Side-chain requirements for a minibinder against an Mrr domain-containing protein

A surface that mixes hydrophobic side chains with acids and bases poses a double problem: a binder must cover the nonpolar groups without stranding charges away from water or a partner. The target here, a type IV restriction endonuclease Mrr domain-containing protein from Bdellovibrionota (possibly one domain of it), presents such a surface across helices, strands and loops. All structures and effects on binding come from a prediction model, so they are presumably fair estimates, but none is measured.

Target sequence: MSSLVKKFVTSCTLTFKAFEHEVIISKNQSNMWNFMAVNKRKDKVYAVYCAPRLASAKALVKVAMKKVPPDARLVVVTSEFTIEEKMQAEQDGYTLVTLSLLSKYGTEMLDLRQRDGEEVSNLLSA

Starting binder: MDKERIRLLARIFEIYDDYEDFLREYRKKGFSDKEIYDAYMKEESKKFSPEEFELFKEFFNDFLQ

Predicted structure:
Amino acid sequence: MSSLVKKFVTSCTLTFKAFEHEVIISKNQSNMWNFMAVNKRKDKVYAVYCAPRLASAKALVKVAMKKVPPDARLVVVTSEFTIEEKMQAEQDGYTLVTLSLLSKYGTEMLDLRQRDGEEVSNLLSA
Amino acid sequence: MDKERIRLLARIFEIYDDYEDFLREYRKKGFSDKEIYDAYMKEESKKFSPEEFELFKEFFNDFLQ
């Protein structure tokens, strides 16, 4: 796995943590997703597939969709996507978002908490 | 103001992900995307003050686009 992909995955984990999700990294290297995220209320579980270039990963995303546990939801995080790719995700039943959008609001969340007197998590200082 | 933004941002991804299911379900019933959005937003507006609803729309629409 390239260092650029590893950095992309790390950034994705930090954004989910900023949204108050617990991030779970499996030791099982055969998983088709990079990590699991559990929301604060523990009623939502996401299998997060990190695809910096979605156009290069379309076949693998389809495999991931077939392999995701029935109690989890597939989320694909990418650098960018086309309208057609978004429509395909909606049809296939997975959520597609950009890292830039998640980072925009993840950073805002951390900034707001710092102004409100909360400590900034060291998890974003990677 | 900041606490309202924090609370909404903490939930916005979950809400967007839930909306994807809502959209898919109602498309199968023959509703247009506009009809589904309008109905969803009408129900969500009841859960917020006018100021909170404007913040919610700002965040939610970014995820839609």

Each design is made from, and compared with, the best so far, called the template. Mutations always refer to the binder.

(1) D17P/R24V alters the binder's first helix. D17 packs against target Y46, forms a salt bridge with R73 and hydrogen-bonds to T95, while R24 touches target G93 and the backbone of E90. The predicted loss is large. No reliable pose emerges, plausibly because proline both disrupts the helix and removes those polar bonds, although the two mutations cannot be separated.

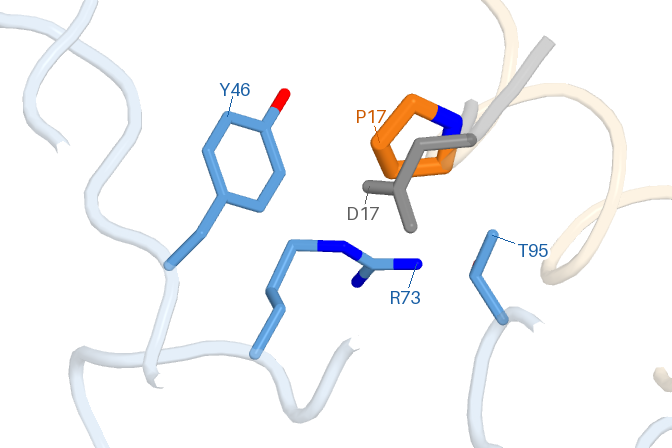
D17P in the template's pose near target Y46, R73 and T95, with the old side chain gray, the new one orange and target residues blue. In every panel, a dashed line is a polar contact in that particular model; the discussion ignores those that don't recur across predictions.

(2) D2E/R24D lengthens an acid that pairs with target R115 and touches L112, and reverses the charge beside target E90. The design comes out far behind in the prediction. The binder shifts: E2 has no stable partner, and D24 pairs with target R113. Repulsion from target E90 may disfavor the original placement.

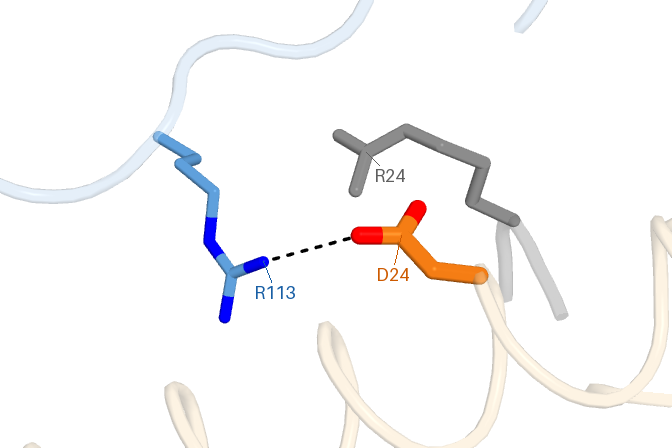
R24D with target R113, the old binder overlaid on the new pose.

(3) L9E/R24I replaces the same arginine and a leucine lying against target Y105, E108 and M109. The pair is predicted to be strongly deleterious. The binder cannot be placed with confidence, probably because a carboxylate is costly amid nonpolar packing and next to target E108, though R24I may contribute.

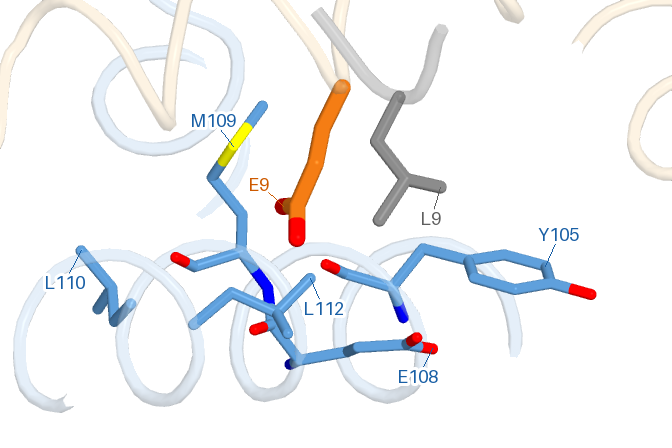
L9E in the template's pose near target Y105, E108 and M109.

(4) A10L enlarges an alanine that touches target E20. The predicted effect is neutral, and the starting design remains the template. Leucine additionally reaches target K40 and M109, but binder F13 loses target V75 and T95, so gains and losses may cancel.

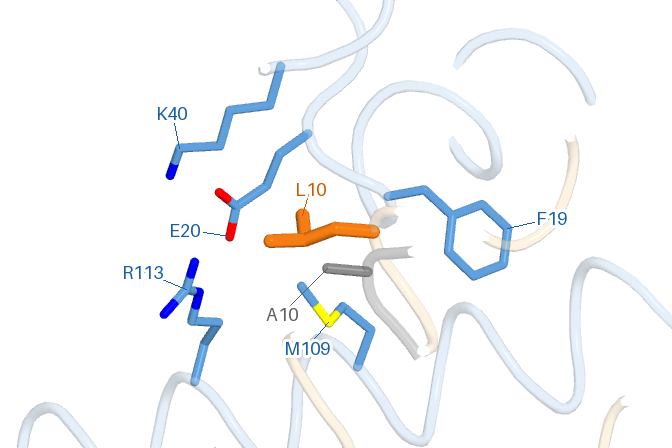
A10L with target E20, K40 and M109.

(5) D2I/F13I removes the acid paired with target R115 and an aromatic ring contacting target F16, Y46, V75, T95 and V97. The result is a predicted gain, and this design becomes the template. I2 lies along target L112, R115 and D116, I13 settles against target F16, F19 and L102, and binder K3 gains a salt bridge to target D116. Better hydrophobic fit is a likely cause, but neither mutation can be credited alone.

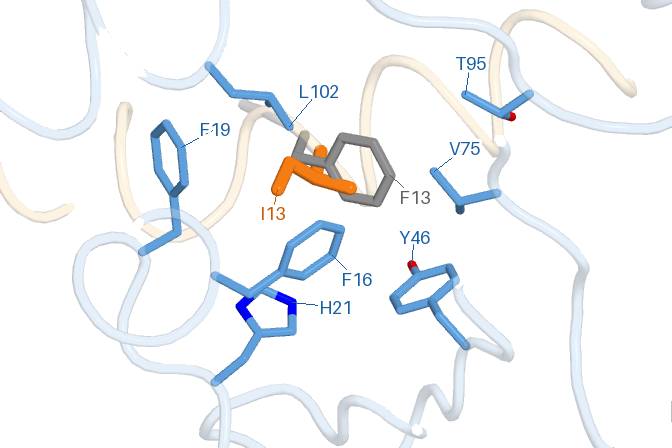
F13I among target F16, F19, Y46, V75, T95 and L102.

(6) I13K/F63L changes that new isoleucine and a third-helix phenylalanine that rests on target V97, L101, L102 and Y105. The predicted effect is strongly negative. No dependable complex is obtained. Burying lysine among nonpolar residues is probably expensive, and the smaller leucine may cover its patch less fully.

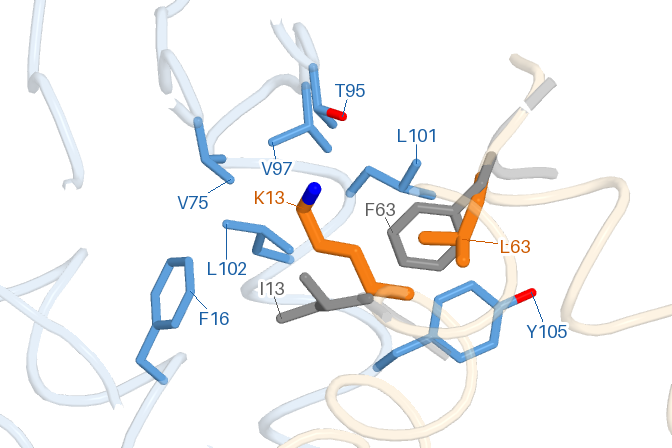
I13K/F63L in the template's pose near target F16, V97, L101, L102 and Y105.

(7) R5G/D62H replaces two salt-bridging residues: R5 pairs with target E108 and touches L112, while D62 pairs with target K104 and hydrogen-bonds to Y105. A large predicted loss follows. The pose is uncertain, leaving no contacts to interpret, but glycine may loosen the first helix just as both ion pairs are removed.

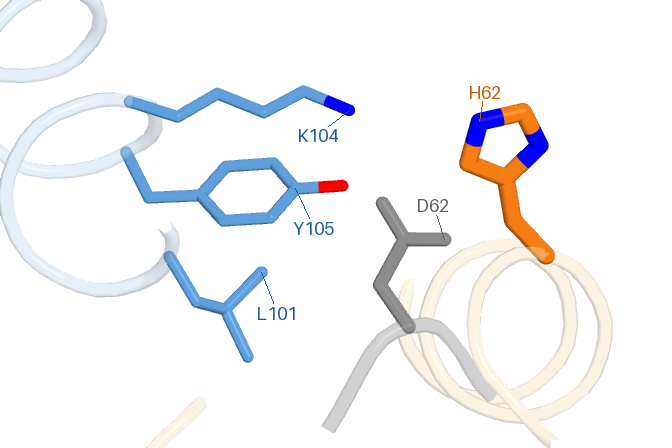
D62H in the template's pose near target L101, K104 and Y105.

(8) R27K exchanges one base for another at a salt bridge with target E90. The mutation is predicted to be neutral and is not kept. Lysine makes the same bridge, suggesting that either cation serves.

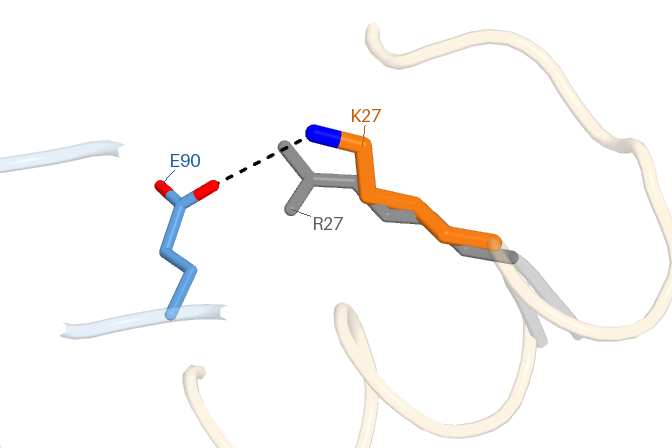
R27K beside target E90.

(9) I13E/R24K alters the isoleucine against target F16, F19 and L102, and the arginine near target R73, E90 and G93. This design falls far behind in the prediction. It yields no trustworthy pose. Since R24K is conservative, the likelier cause, as with I13K, is a charge in a hydrophobic site.

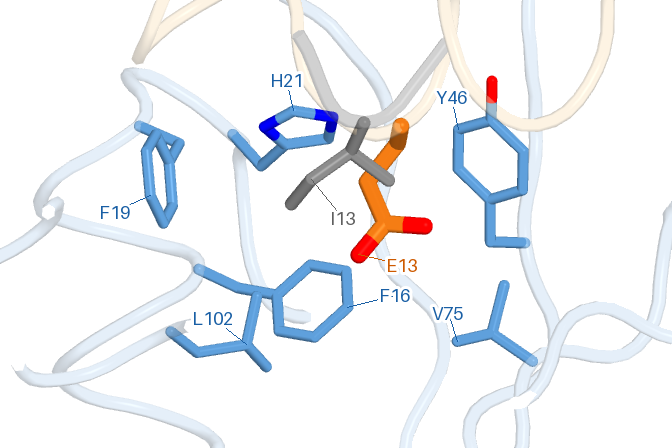
I13E in the template's pose near target F16, F19 and L102.

(10) R11N/L23K changes an arginine with no persistent target contact and a leucine that only grazes target E90. The pair is predicted to be beneficial, and both mutations enter the template. N11 hydrogen-bonds to target N39 and R41 and touches K42, while K23 forms a salt bridge with target E90. Binder A10 also gains a backbone hydrogen bond to target R41. Either mutation could explain the gain, since each supplies a matching polar partner.

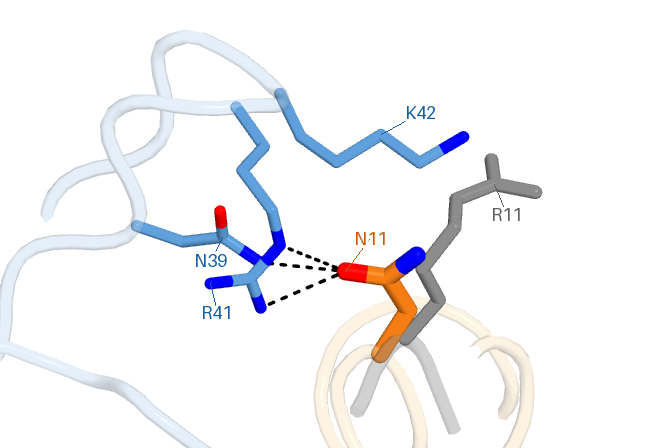
R11N with target N39, R41 and K42.

(11) D17V/N61D replaces the aspartate engaging target Y46, R73 and T95, along with an asparagine that has no regular target partner. The predicted effect is negative. V17 still touches target R73 and T95 but forms neither the salt bridge nor the hydrogen bond, and D61 stays off the interface. Those missing bonds probably matter, even though binder E20 now pairs with target R73; an indirect effect of N61D remains possible.

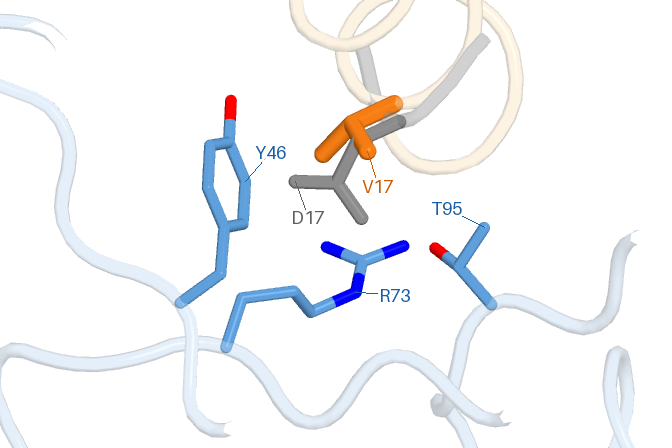
D17V with target Y46, R73 and T95.

(12) L9Y/N11L enlarges the leucine on target Y105, E108 and M109 and removes the amide bonded to target N39 and R41. The design comes out behind in the prediction. Y9 keeps its neighbors and adds a hydrogen bond to target E108, but binder R5 loses its bridge to that residue, and L11 makes no lasting contact. The cost may lie in releasing the target loop around R41, in accommodating tyrosine, or in both.

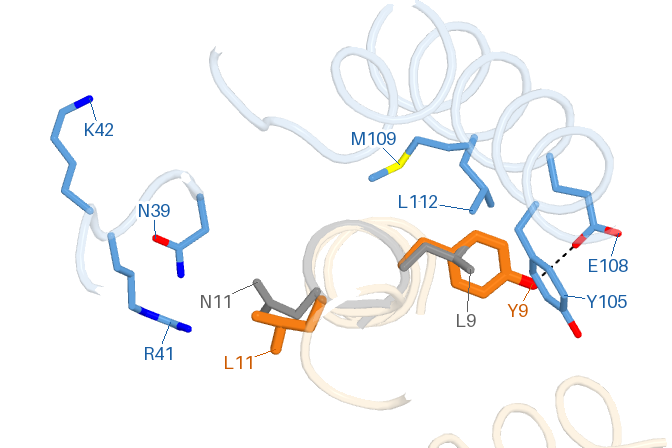
L9Y/N11L with target N39, R41, K42, Y105, E108 and M109.

(13) I12L moves the branch point of a side chain touching target F19 and Y105. The prediction is essentially unchanged, so I12 stays. Leucine meets the same two rings, which apparently accept either shape.

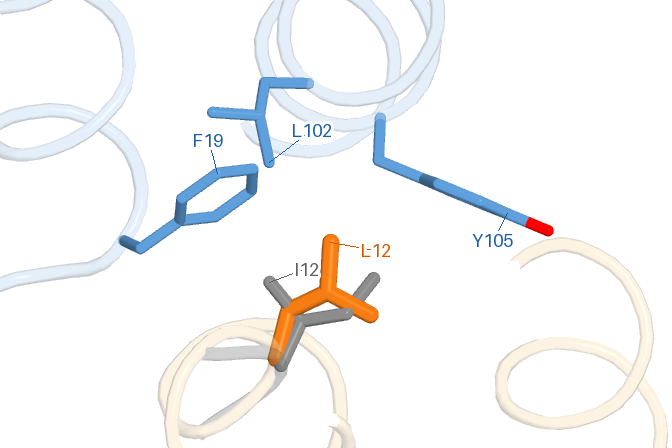
I12L with target F19, L102 and Y105.

(14) F60L shrinks a third-helix residue that makes no consistent contact with the target. The design comes out ahead in the prediction and becomes the template. L60 also lies off the interface, but binder F63 gains packing against target V97 and L101, while binder I12 loses target Y105. The binder's helices may have adjusted against each other; direct contacts at position 60 offer no explanation.

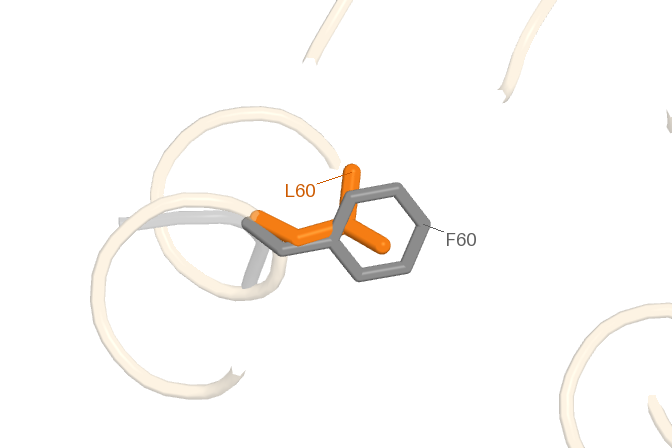
F60L, with no target residue close enough to be drawn.

(15) I6W puts a bulky ring where isoleucine meets target M109, L112, R113 and D116. It is predicted to be deleterious. Tryptophan hydrogen-bonds to target E20 and retains M109 and R113, but both it and binder I2 lose target L112 and D116. Its bulk probably keeps this end of the helix from lying flush.

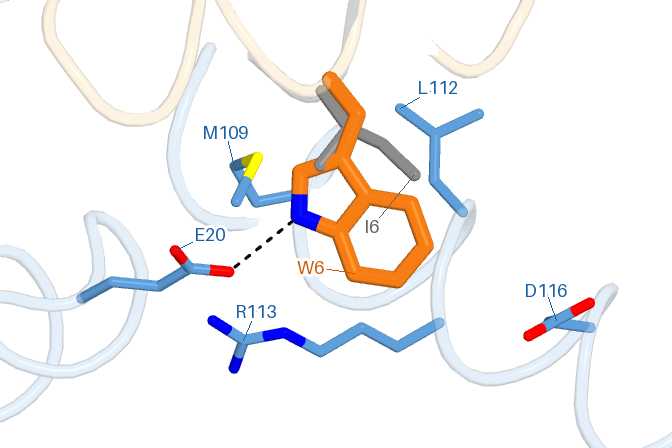
I6W with target E20, M109, L112, R113 and D116.

(16) A10P replaces the alanine that touches target E20 and makes a backbone hydrogen bond to target R41. The outcome is a predicted loss. Proline contacts target F19, E20 and M109, but the hydrogen bond disappears, and binder I2, R5 and I6 each lose some packing. Because leucine is tolerated here in an earlier template, helix distortion is a likelier cause than size.

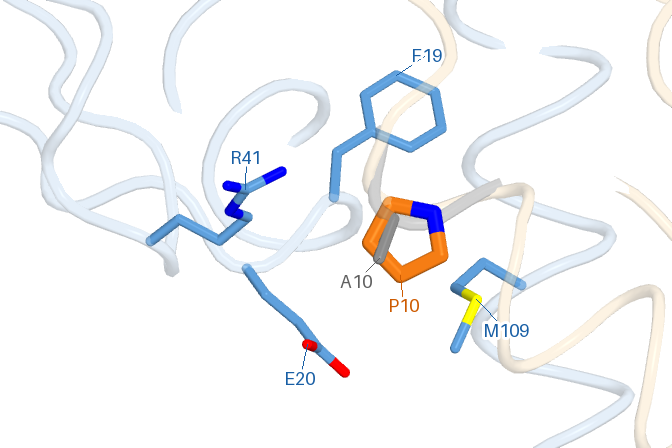
A10P with target F19, E20, R41 and M109.

(17) R24A/D62A truncates an arginine that touches target G93 and sits near the like-charged R73, and the aspartate bonded to target K104 and Y105. The pair is predicted to be neutral, leaving the template as it is. A24 merely brushes target E90, and A62 still rests on target Y105. Neither original side chain seems essential, although relief of repulsion could offset the lost bonds. This suggests that earlier losses involving these positions may owe more to the accompanying mutations.

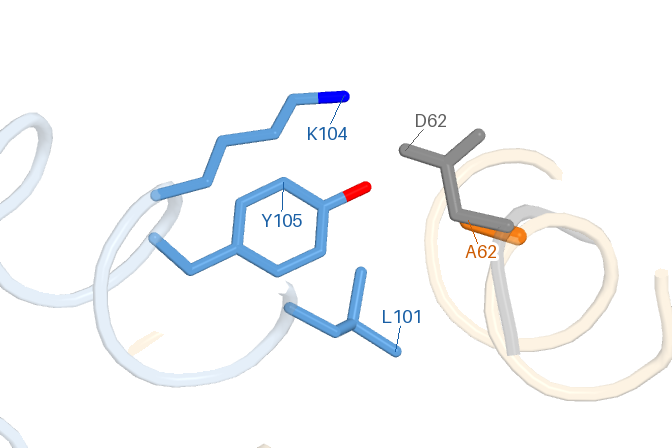
D62A with target L101, K104 and Y105.

The best design overall is design 14, which carries D2I/R11N/F13I/L23K/F60L. It comes out far ahead of the start in the prediction, and its interface is modelled with confidence.

Final binder: MIKERIRLLANIIEIYDDYEDFKREYRKKGFSDKEIYDAYMKEESKKFSPEEFELFKEFLNDFLQ

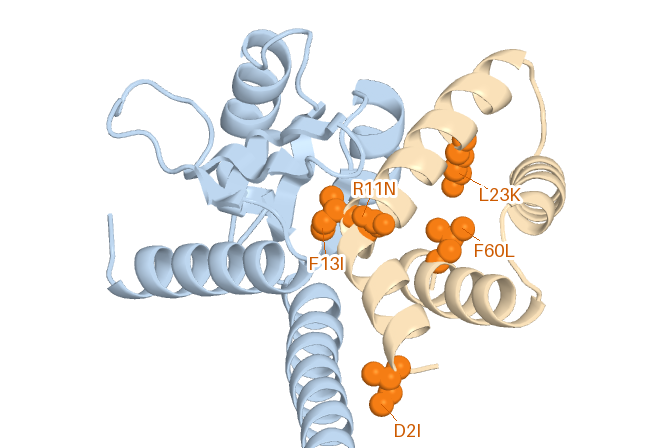
The final complex, with the target pale blue, the binder pale orange and side chains that differ from the start as orange spheres.

The predictions favor a binder whose first helix carries most of the interface, beginning with aliphatic side chains. I2, I6 and L9 follow the target helix from Y105 to D116, while I12 covers target F19 and I13 fits among target F16, F19 and L102. From the third helix, aromatic F59 and F63 extend this cover over target Y105, V97 and L101.

Around that core, they favor matched polar groups: a small amide at position 11 for target N39 and R41, an acid at 17 for target R73 and T95, and bases at 23 and 27 for target E90. Binder E14, D18 and D21 add polar contacts but are untested, and several other preferences rest on paired mutations. Leucine is preferred to phenylalanine at 60, off the interface, while positions 12 and 27 accept conservative swaps and 24 and 62 jointly accept alanine. The predictions argue against charge at 9 or 13, tryptophan at 6, nonpolar replacements at 11 or 17, and proline, or possibly glycine, within the first helix.